Student: The target is Fe(2+)-requiring acireductone dioxygenase from Cyanobacteriota: METKFSSNLKTLGGNMAVLQLEDGRTYTDIRAIANQLAVLNIEIDSLPANKNPAFQELLVQDILNVTEKQQILAAFNSEFEQFKRASGYQWCDLKVLHPGSQQIYALMTQSERTHTHTDAEVLHILAGECVFGFVYSNGSQVQLMLQAEEYIKVPANTEHWFYLTPSLYLKALQYYTSAQGWVPQYTNRKLKIKN

The starting minibinder is: NEELKKEFKKLFKKISKEGKKVGKENKGKDLKEVYKKLRKVYKKFKKELREIVEELGEDDDEEEIERLVNIRIFGLGMNLLRVFFRWYFN

In silico complex, binder last:
């Protein structure tokens, strides 16, 4: 049973995304990151945190029951309605990942699989850390770590991959235009990540 | 800030050794249990990194401290994953 030791994850100073370019240059300012990713039409931004203590307690729990998931989703219904009206996102789900999640095994063992999908990938990080990798048109590869209070939209048909930091912890809202969600088409590009 | 760079290099070597140790010692075990150990290693090193930056950093600006911590923890974390999977699967 994971408990209060996740507190380190919630206080990392807000919008501290980290973008690392293939040549090693790094950016931590969200406007600079957005500028670097603009060529791919990727949108990234900071969103205000929900400071309600009861809500924060839900965010630090690894395991959520159905009622607890619905409480989180209900707290963001206003945001969901806004996305629905402005951009046609008819579906919203809560992604919950921790060491015991079934999804995490496949995700972490297949982290090198690049893919595209025809629905844009829209993610709002509520807690934890995740990593996106992107491929530029010239073939260069970059990695972006995202944390709580950050939002990203990866346009349709953008070649990317996704995994978690060793925190192995993520709560994020996912928005879809299709009930099927993000259906990947794997490209299986060889990754140039430093290892 | 040569002291900080020296400490970062030490930390990078330490987390690499720990990733190798966890990978080798837990080969064949259920990844669910091993992932809990990996998370614990990461949290320990993140805490140690923050302490080093706070102690040896010449800048008291909280925003700059957070920036440096986030840059370095990203690199440390990716290296931990890379080394762990290398030794766990091989």
């Amino acid at each position: 049973m994971e408990t209060k030791f996740s507190s380190n994850l919630k206080t990392l100073g807000g919008n501290m995304a980290v973008l690392q370019l293939e040549d090693g240059r790094t950016y931590t300012d969200i406007r600079a990151i957005a500028n670097q990713l603009a060529v791919l039409n990727i949108e990234i931004d900071s969103l205000p945190a929900n400071k309600n203590p009861a809500f924060q307690e839900l965010l630090v729990q690894d395991i959520l029951n159905v009622t607890e998931k619905q409480q989180i989703l209900a707290a963001f219904n206003s945001e969901f309605e806004q996305f629905k009206r402005a951009s046609g996102y008819q579906w919203c789900d809560l992604k919950v990942l921790h060491p015991g999640s079934q999804q995490i095994y496949a995700l972490m063992t297949q982290s090198e699989r690049t893919h595209t999908h025809t629905d844009a990938e829209v993610l709002h990080i509520l807690a934890g850390e995740c990593v996106f990798g992107f491929v530029y048109s010239n073939g260069s590869q970059v990695q972006l770590m995202l944390q709580a209070e950050e939002y990203i939209k990866v346009p349709a048909n953008t070649e990317h991959w996704f995994y978690l930091t060793p925190s192995l912890y993520l709560k994020a809202l996912q928005y879809y235009t299709s009930a099927q969600g993000w259906v990947p088409q794997y490209t299986n590009r060889k990754l140039k990540i430093k290892n | 800030n040569e002291e900080l760079k020296k400490e970062f290099k030490k930390l990078f070597k330490k987390i690499s050794k720990e990733g190798k140790k966890v990978g080798k010692e837990n080969k064949g075990k259920d990844l669910k249990e091993v992932y809990k150990k990996l998370r614990k290693v990461y949290k320990k090193f993140k805490k140690e990194l923050r302490e080093i930056v706070e102690e040896l950093g010449e800048d008291d600006d909280e925003e700059e401290i957070e920036r440096l911590v986030n840059i370095r923890i990203f690199g440390l974390g990716m290296n931990l994953l890379r080394v762990f999977f290398r030794w766990y699967f091989n």

Tutor: Nothing here is measured; structures and binding effects alike are computed predictions.

Student: Should histidine in place of the binder's Glu63 be avoided?

Tutor: Not necessarily; it's predicted to be neutral. Either side chain on helix 3 only grazes target Met16, so little seems to be at stake. The starting sequence remains the working design.

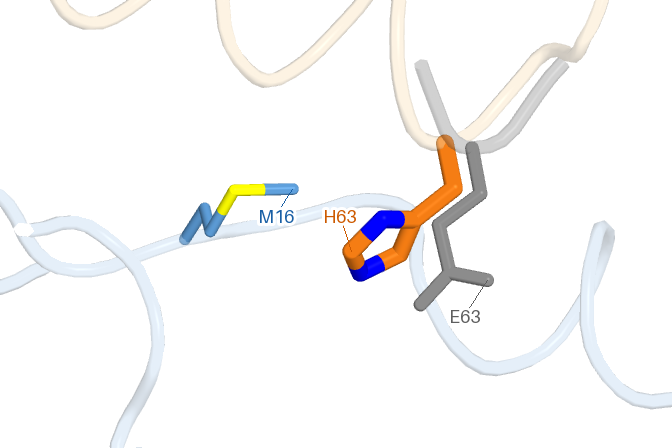
Histidine (orange) in place of binder Glu63 (gray), near target Met16 (blue). Each close-up shows one of several predicted models, with close polar atoms joined by dashes; the text follows the consensus of the predictions, so the two can differ.

Student: True or false: alanine in place of Glu66, with glycine in place of Asn70, changes binding very little.

Tutor: False; predicted binding deteriorates sharply. On helix 3, position 66 moves from target Gly13 to Met16, and position 70 loses its hydrogen bond to target Gln147. The binder shifts, pulling its Tyr35 off target Ile104, Met108 and Leu168. Glycine may loosen the helix, but neither swap can be blamed alone.

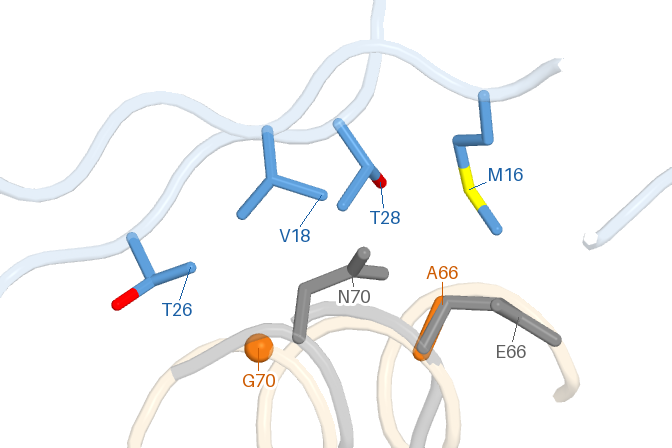
Glycine in place of Asn70 and alanine in place of Glu66, with the old binder overlaid on the new pose near target Met16, Val18, Thr26 and Thr28.

Student: Does the variant with glutamate in place of Arg67 lose or gain affinity?

Tutor: Neither, in the prediction. The helix 3 arginine rests against target Thr28. Glutamate keeps that contact, adds a hydrogen bond to it and reaches target Met16. Either charge seems acceptable, and the working design keeps arginine.

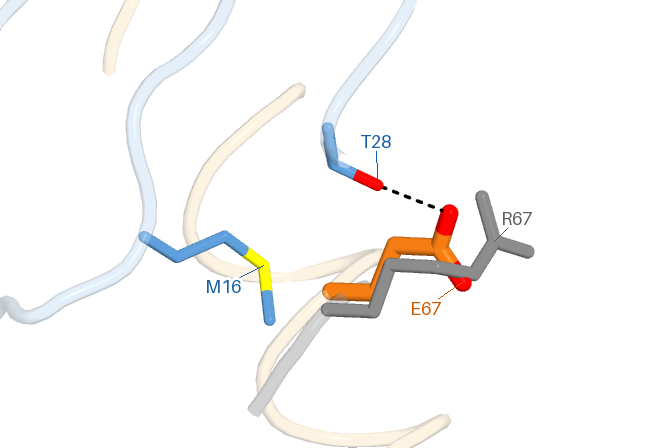
Glutamate in place of Arg67, beside target Met16 and Thr28.

Student: Good or bad for binding: aspartate in place of Ile71, with valine in place of Phe74?

Tutor: Very bad, as modelled. In the working design, these helix 3 residues cover the target's strands: Ile71 meets the adjoining Thr28, and Phe74 lies against Val18, Val131, Gln143 and Met145. The variant can't be placed reliably, so its contacts are unknown. Adding a charge while shrinking the ring probably spoils a largely greasy fit.

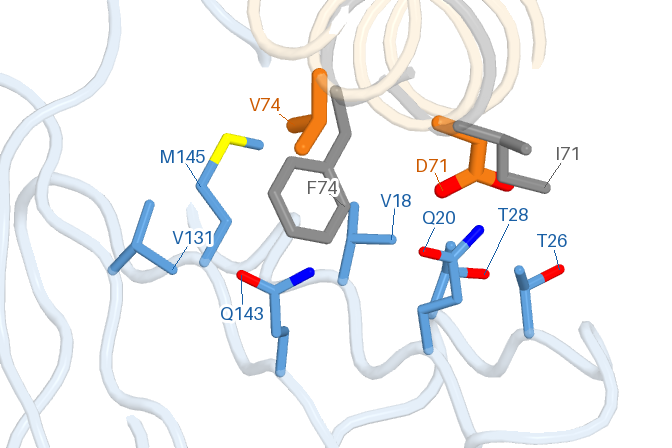
Valine in place of Phe74 and aspartate in place of Ile71, overlaid on the earlier pose near target Val18, Thr28, Val131, Gln143 and Met145.

Student: Suppose I put leucine in place of Lys46 and glutamine in place of Met78. What happens to binding?

Tutor: Predicted binding decreases, so the pair is dropped. On helix 2, leucine gives up Lys46's salt bridge to target Glu129. On helix 3, Met78 leans on target Tyr163, while glutamine also hydrogen-bonds to it and to target Glu112 and Gln143. The binder shifts, and its Tyr35 again leaves Ile104, Met108 and Leu168. The losses may outweigh the new bonds.

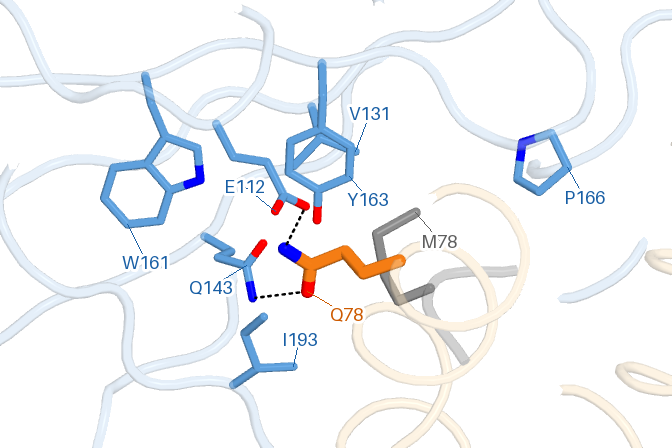
Glutamine in place of Met78, among target residues including Glu112, Gln143 and Tyr163.

Student: Should phenylalanine in place of Arg39 be avoided?

Tutor: Yes, predicted binding drops steeply. From helix 2, Arg39 forms a salt bridge with target Asp62, touches Pro99 and Ser167, and hydrogen-bonds to the backbone of Ser167 and Leu168. Phenylalanine has neither the charge nor the hydrogen-bond donors, which is probably why no trustworthy arrangement emerges.

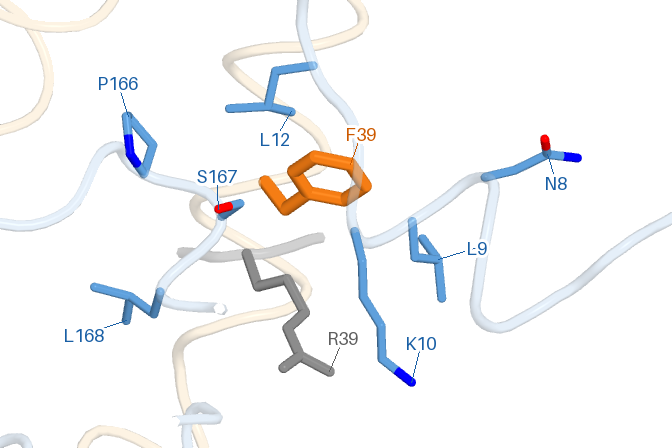
Phenylalanine in place of Arg39, with target residues including Pro166, Ser167 and Leu168.

Student: True or false: aspartate in place of Asn70, with asparagine in place of Phe74, makes little difference.

Tutor: False; modelled binding is far worse. The complex becomes too uncertain to say whether position 70 still bonds to target Gln147. A small polar amide seems a poor substitute for a ring against target Val18, Val131 and Met145. Both variants lacking Phe74 fare badly, though each carries a second swap.

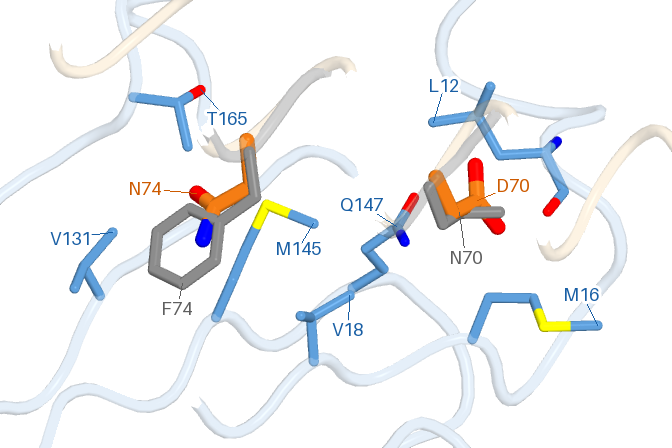
Asparagine in place of Phe74 and aspartate in place of Asn70, overlaid on the earlier pose near target Val18, Val131, Met145 and Gln147.

Student: Does leucine in place of Tyr35 lose or gain affinity?

Tutor: It gains predicted affinity, and this variant becomes the working design. From helix 2, leucine touches the same target residues as tyrosine: Pro99, Ile104, Met108 and Leu168. Elsewhere, binder Lys32 picks up target Ile104, and binder Leu81 loses target Met108. The contacts alone don't explain the gain; perhaps a smaller, wholly nonpolar side chain fits this hydrophobic patch more comfortably.

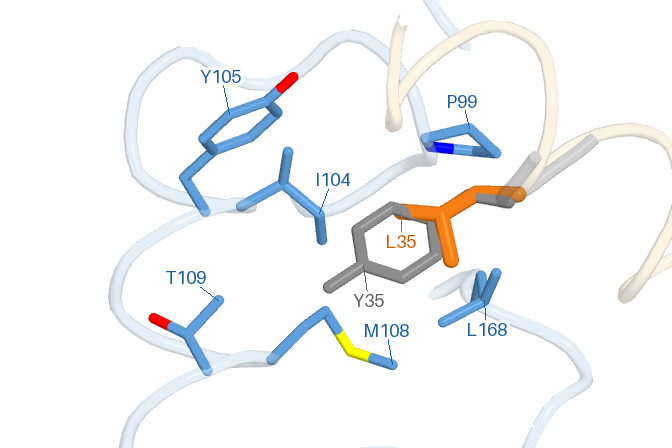
Leucine in place of Tyr35, near target Pro99, Ile104, Met108 and Leu168.

Student: Good or bad: methionine in place of both Leu31 and Tyr42?

Tutor: Bad, by a wide predicted margin. On helix 2, Leu31 meets target Tyr105, while Tyr42 hydrogen-bonds to target Glu129 and lies along Pro166 and Ser167. The variant has no dependable placement. Methionine lacks tyrosine's hydroxyl and flat ring, a plausible cause, though the swap at 31 may contribute.

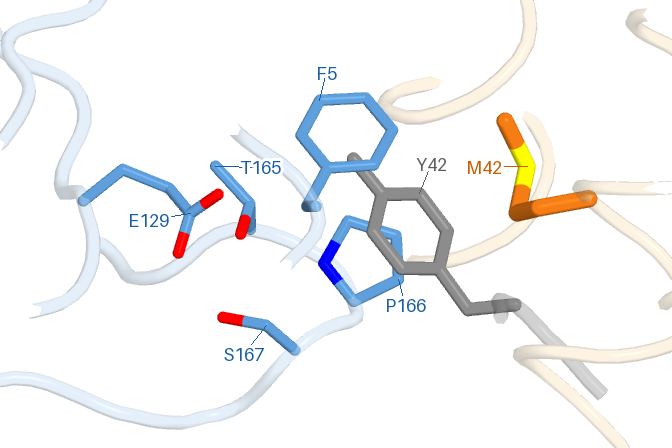
Methionine in place of Tyr42, with target Glu129, Thr165, Pro166 and Ser167.

Student: What happens if I introduce tyrosine in place of Phe85?

Tutor: Binding is expected to stay put. Both rings sit against target Met108 from helix 3, and tyrosine adds a hydrogen bond to its backbone. That bond may merely repay the cost of taking the hydroxyl out of water. Phe85 stays.

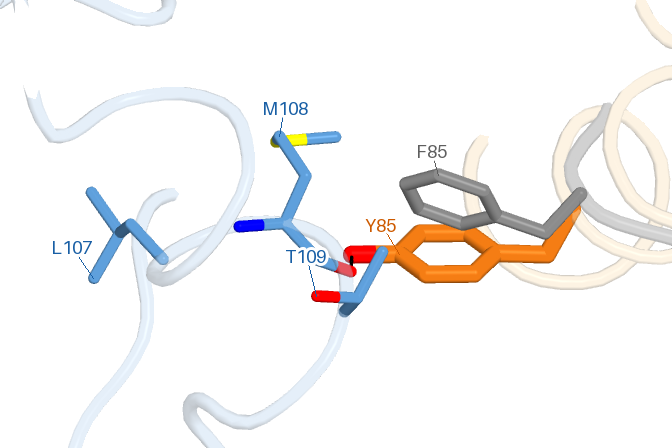
Tyrosine in place of Phe85, beside target Leu107, Met108 and Thr109.

Student: Should I avoid aspartate in place of Glu58?

Tutor: Not necessarily; it's computed to be neutral, and isn't carried forward. Neither residue makes lasting contact with the target from this binder loop. Binder Glu66 gains a contact with target Gly14, without evident benefit.

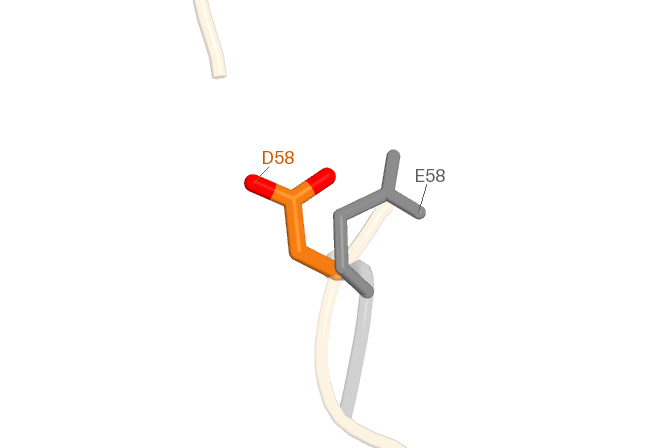
Aspartate in place of Glu58, with no target residue close enough to draw.

Student: True or false: asparagine in place of Asp30, with glutamine in place of Glu66, hardly changes binding.

Tutor: True, by prediction, so the working design stands. Loop position 30 has no steady target contact either way, and position 66 goes from brushing target Met16 to resting on it. Binder Asn70 loses its hydrogen bond to target Gln147, which suggests that bond is dispensable.

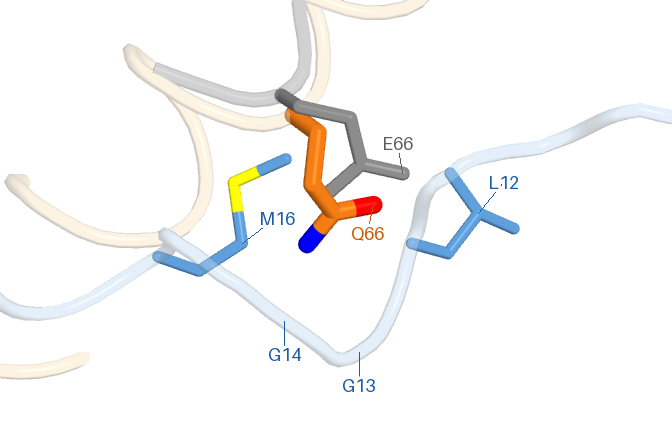
Glutamine in place of Glu66, near target Leu12, Gly13, Gly14 and Met16.

Student: Is affinity lost or gained with histidine in place of Glu66 and aspartate in place of Leu81?

Tutor: A great deal of predicted affinity is lost. Glu66 only skims target Met16, whereas Leu81, also on helix 3, sits against target Pro166. The variant finds no convincing binding position. I suspect the cost of burying aspartate's charge, although the histidine isn't tested separately.

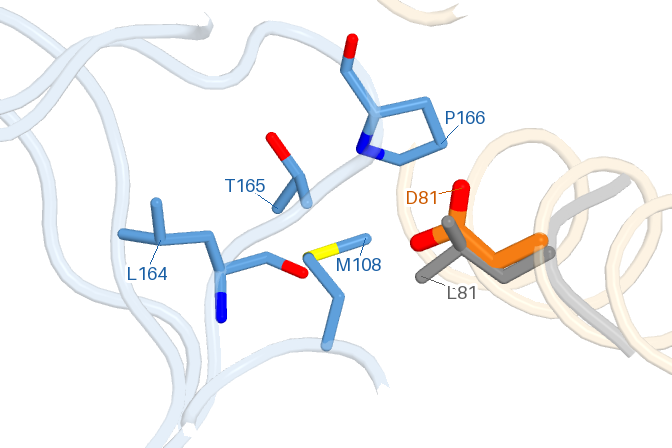
Aspartate in place of Leu81, overlaid on the earlier pose near target Met108, Leu164, Thr165 and Pro166.

Student: Good or bad: glutamate in place of Lys32, with glutamine in place of Met78?

Tutor: Good, as predicted, and both join the working design. On helix 2, position 32 keeps target Gly100 and trades Ile104 for Pro99. Met78 scarcely reaches target Gln143 and Tyr163 in the previous working design, but glutamine hydrogen-bonds to both and to Gln20. Binder Leu38, Tyr42 and Phe74 also gain contacts with target Leu168, Thr165 and Gln20, respectively.

An amide both donates and accepts hydrogen bonds, which may suit this polar cluster. Still, the same glutamine appears in the poorer variant with leucine at 46, so its companions seem to matter, and neither swap earns sole credit.

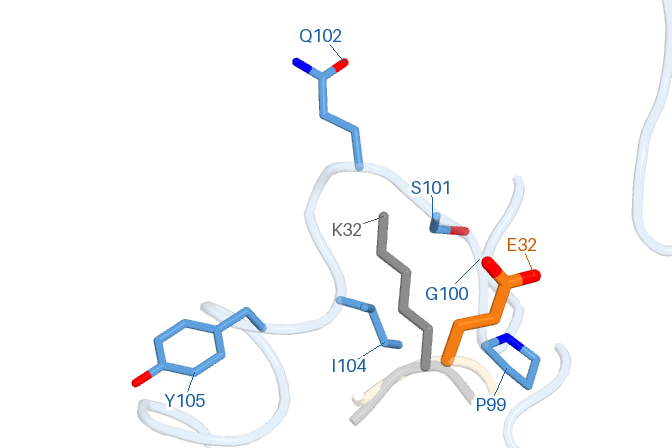
Glutamate in place of Lys32, near target Pro99, Gly100 and Ile104.

Student: Say I put aspartate in place of the binder's Glu62. What happens to binding?

Tutor: Predicted binding stays level, so the swap isn't kept. The helix 3 glutamate just brushes target Ser7, Asn8 and Lys10, and the shorter aspartate holds no steady contact. Binder Arg67 also loses target Met16, apparently at little cost.

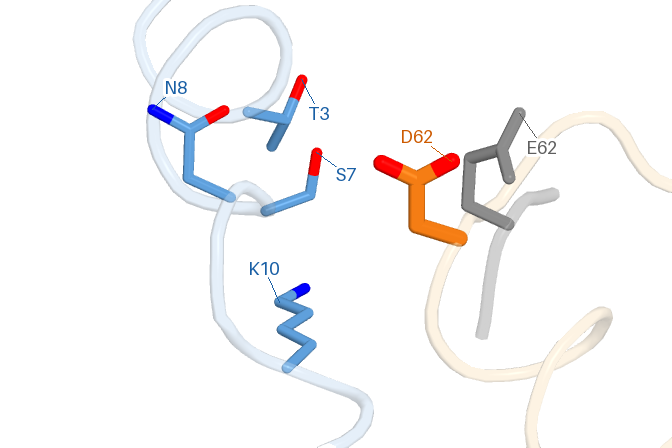
Aspartate in place of binder Glu62, with target Thr3, Ser7, Asn8 and Lys10.

Student: Which design comes out best overall?

Tutor: The one with glutamate in place of Lys32, leucine in place of Tyr35 and glutamine in place of Met78. It is predicted to bind far better than the start, with a confidently modelled interface: NEELKKEFKKLFKKISKEGKKVGKENKGKDLEEVLKKLRKVYKKFKKELREIVEELGEDDDEEEIERLVNIRIFGLGQNLLRVFFRWYFN

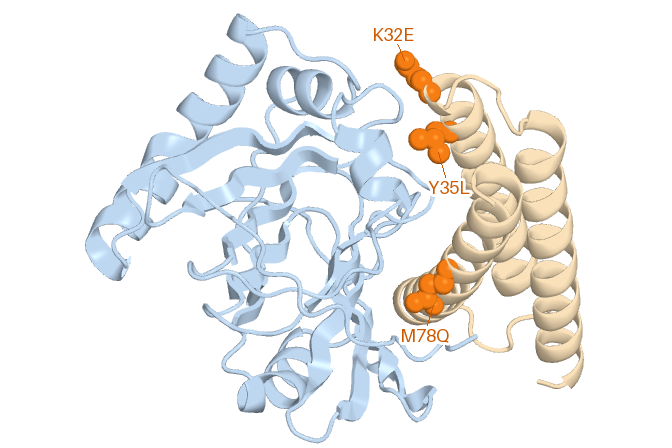
The final complex, with the target pale blue, the binder pale orange and binder Glu32, Leu35 and Gln78 as orange spheres.

Student: So what does this target want from a binder?

Tutor: The predictions favor two helices that combine hydrophobic packing with well-placed polar groups. On helix 2, they favor leucine at 35 for the target's Ile104, Met108 and Leu168 patch, and arginine at 39 for target Asp62 and the backbone of Ser167 and Leu168. Paired swaps also support keeping tyrosine at 42 and lysine at 46 for target Glu129.

On helix 3, again judging from pairs, they favor nonpolar residues at 71 and 81 and a large ring at 74 over the target's strands. An amide at 78, facing target Gln20, Gln143 and Tyr163, does well alongside binder Glu32, Leu35 and Lys46.

They argue against removing Arg39's polar network and, less certainly, against glycine at 70 or charged and small residues at 71, 74 and 81. Extra hydrogen bonds from 67 or 85 bring no clear predicted gain, nor do the swaps at peripheral binder positions 58, 62 and 63.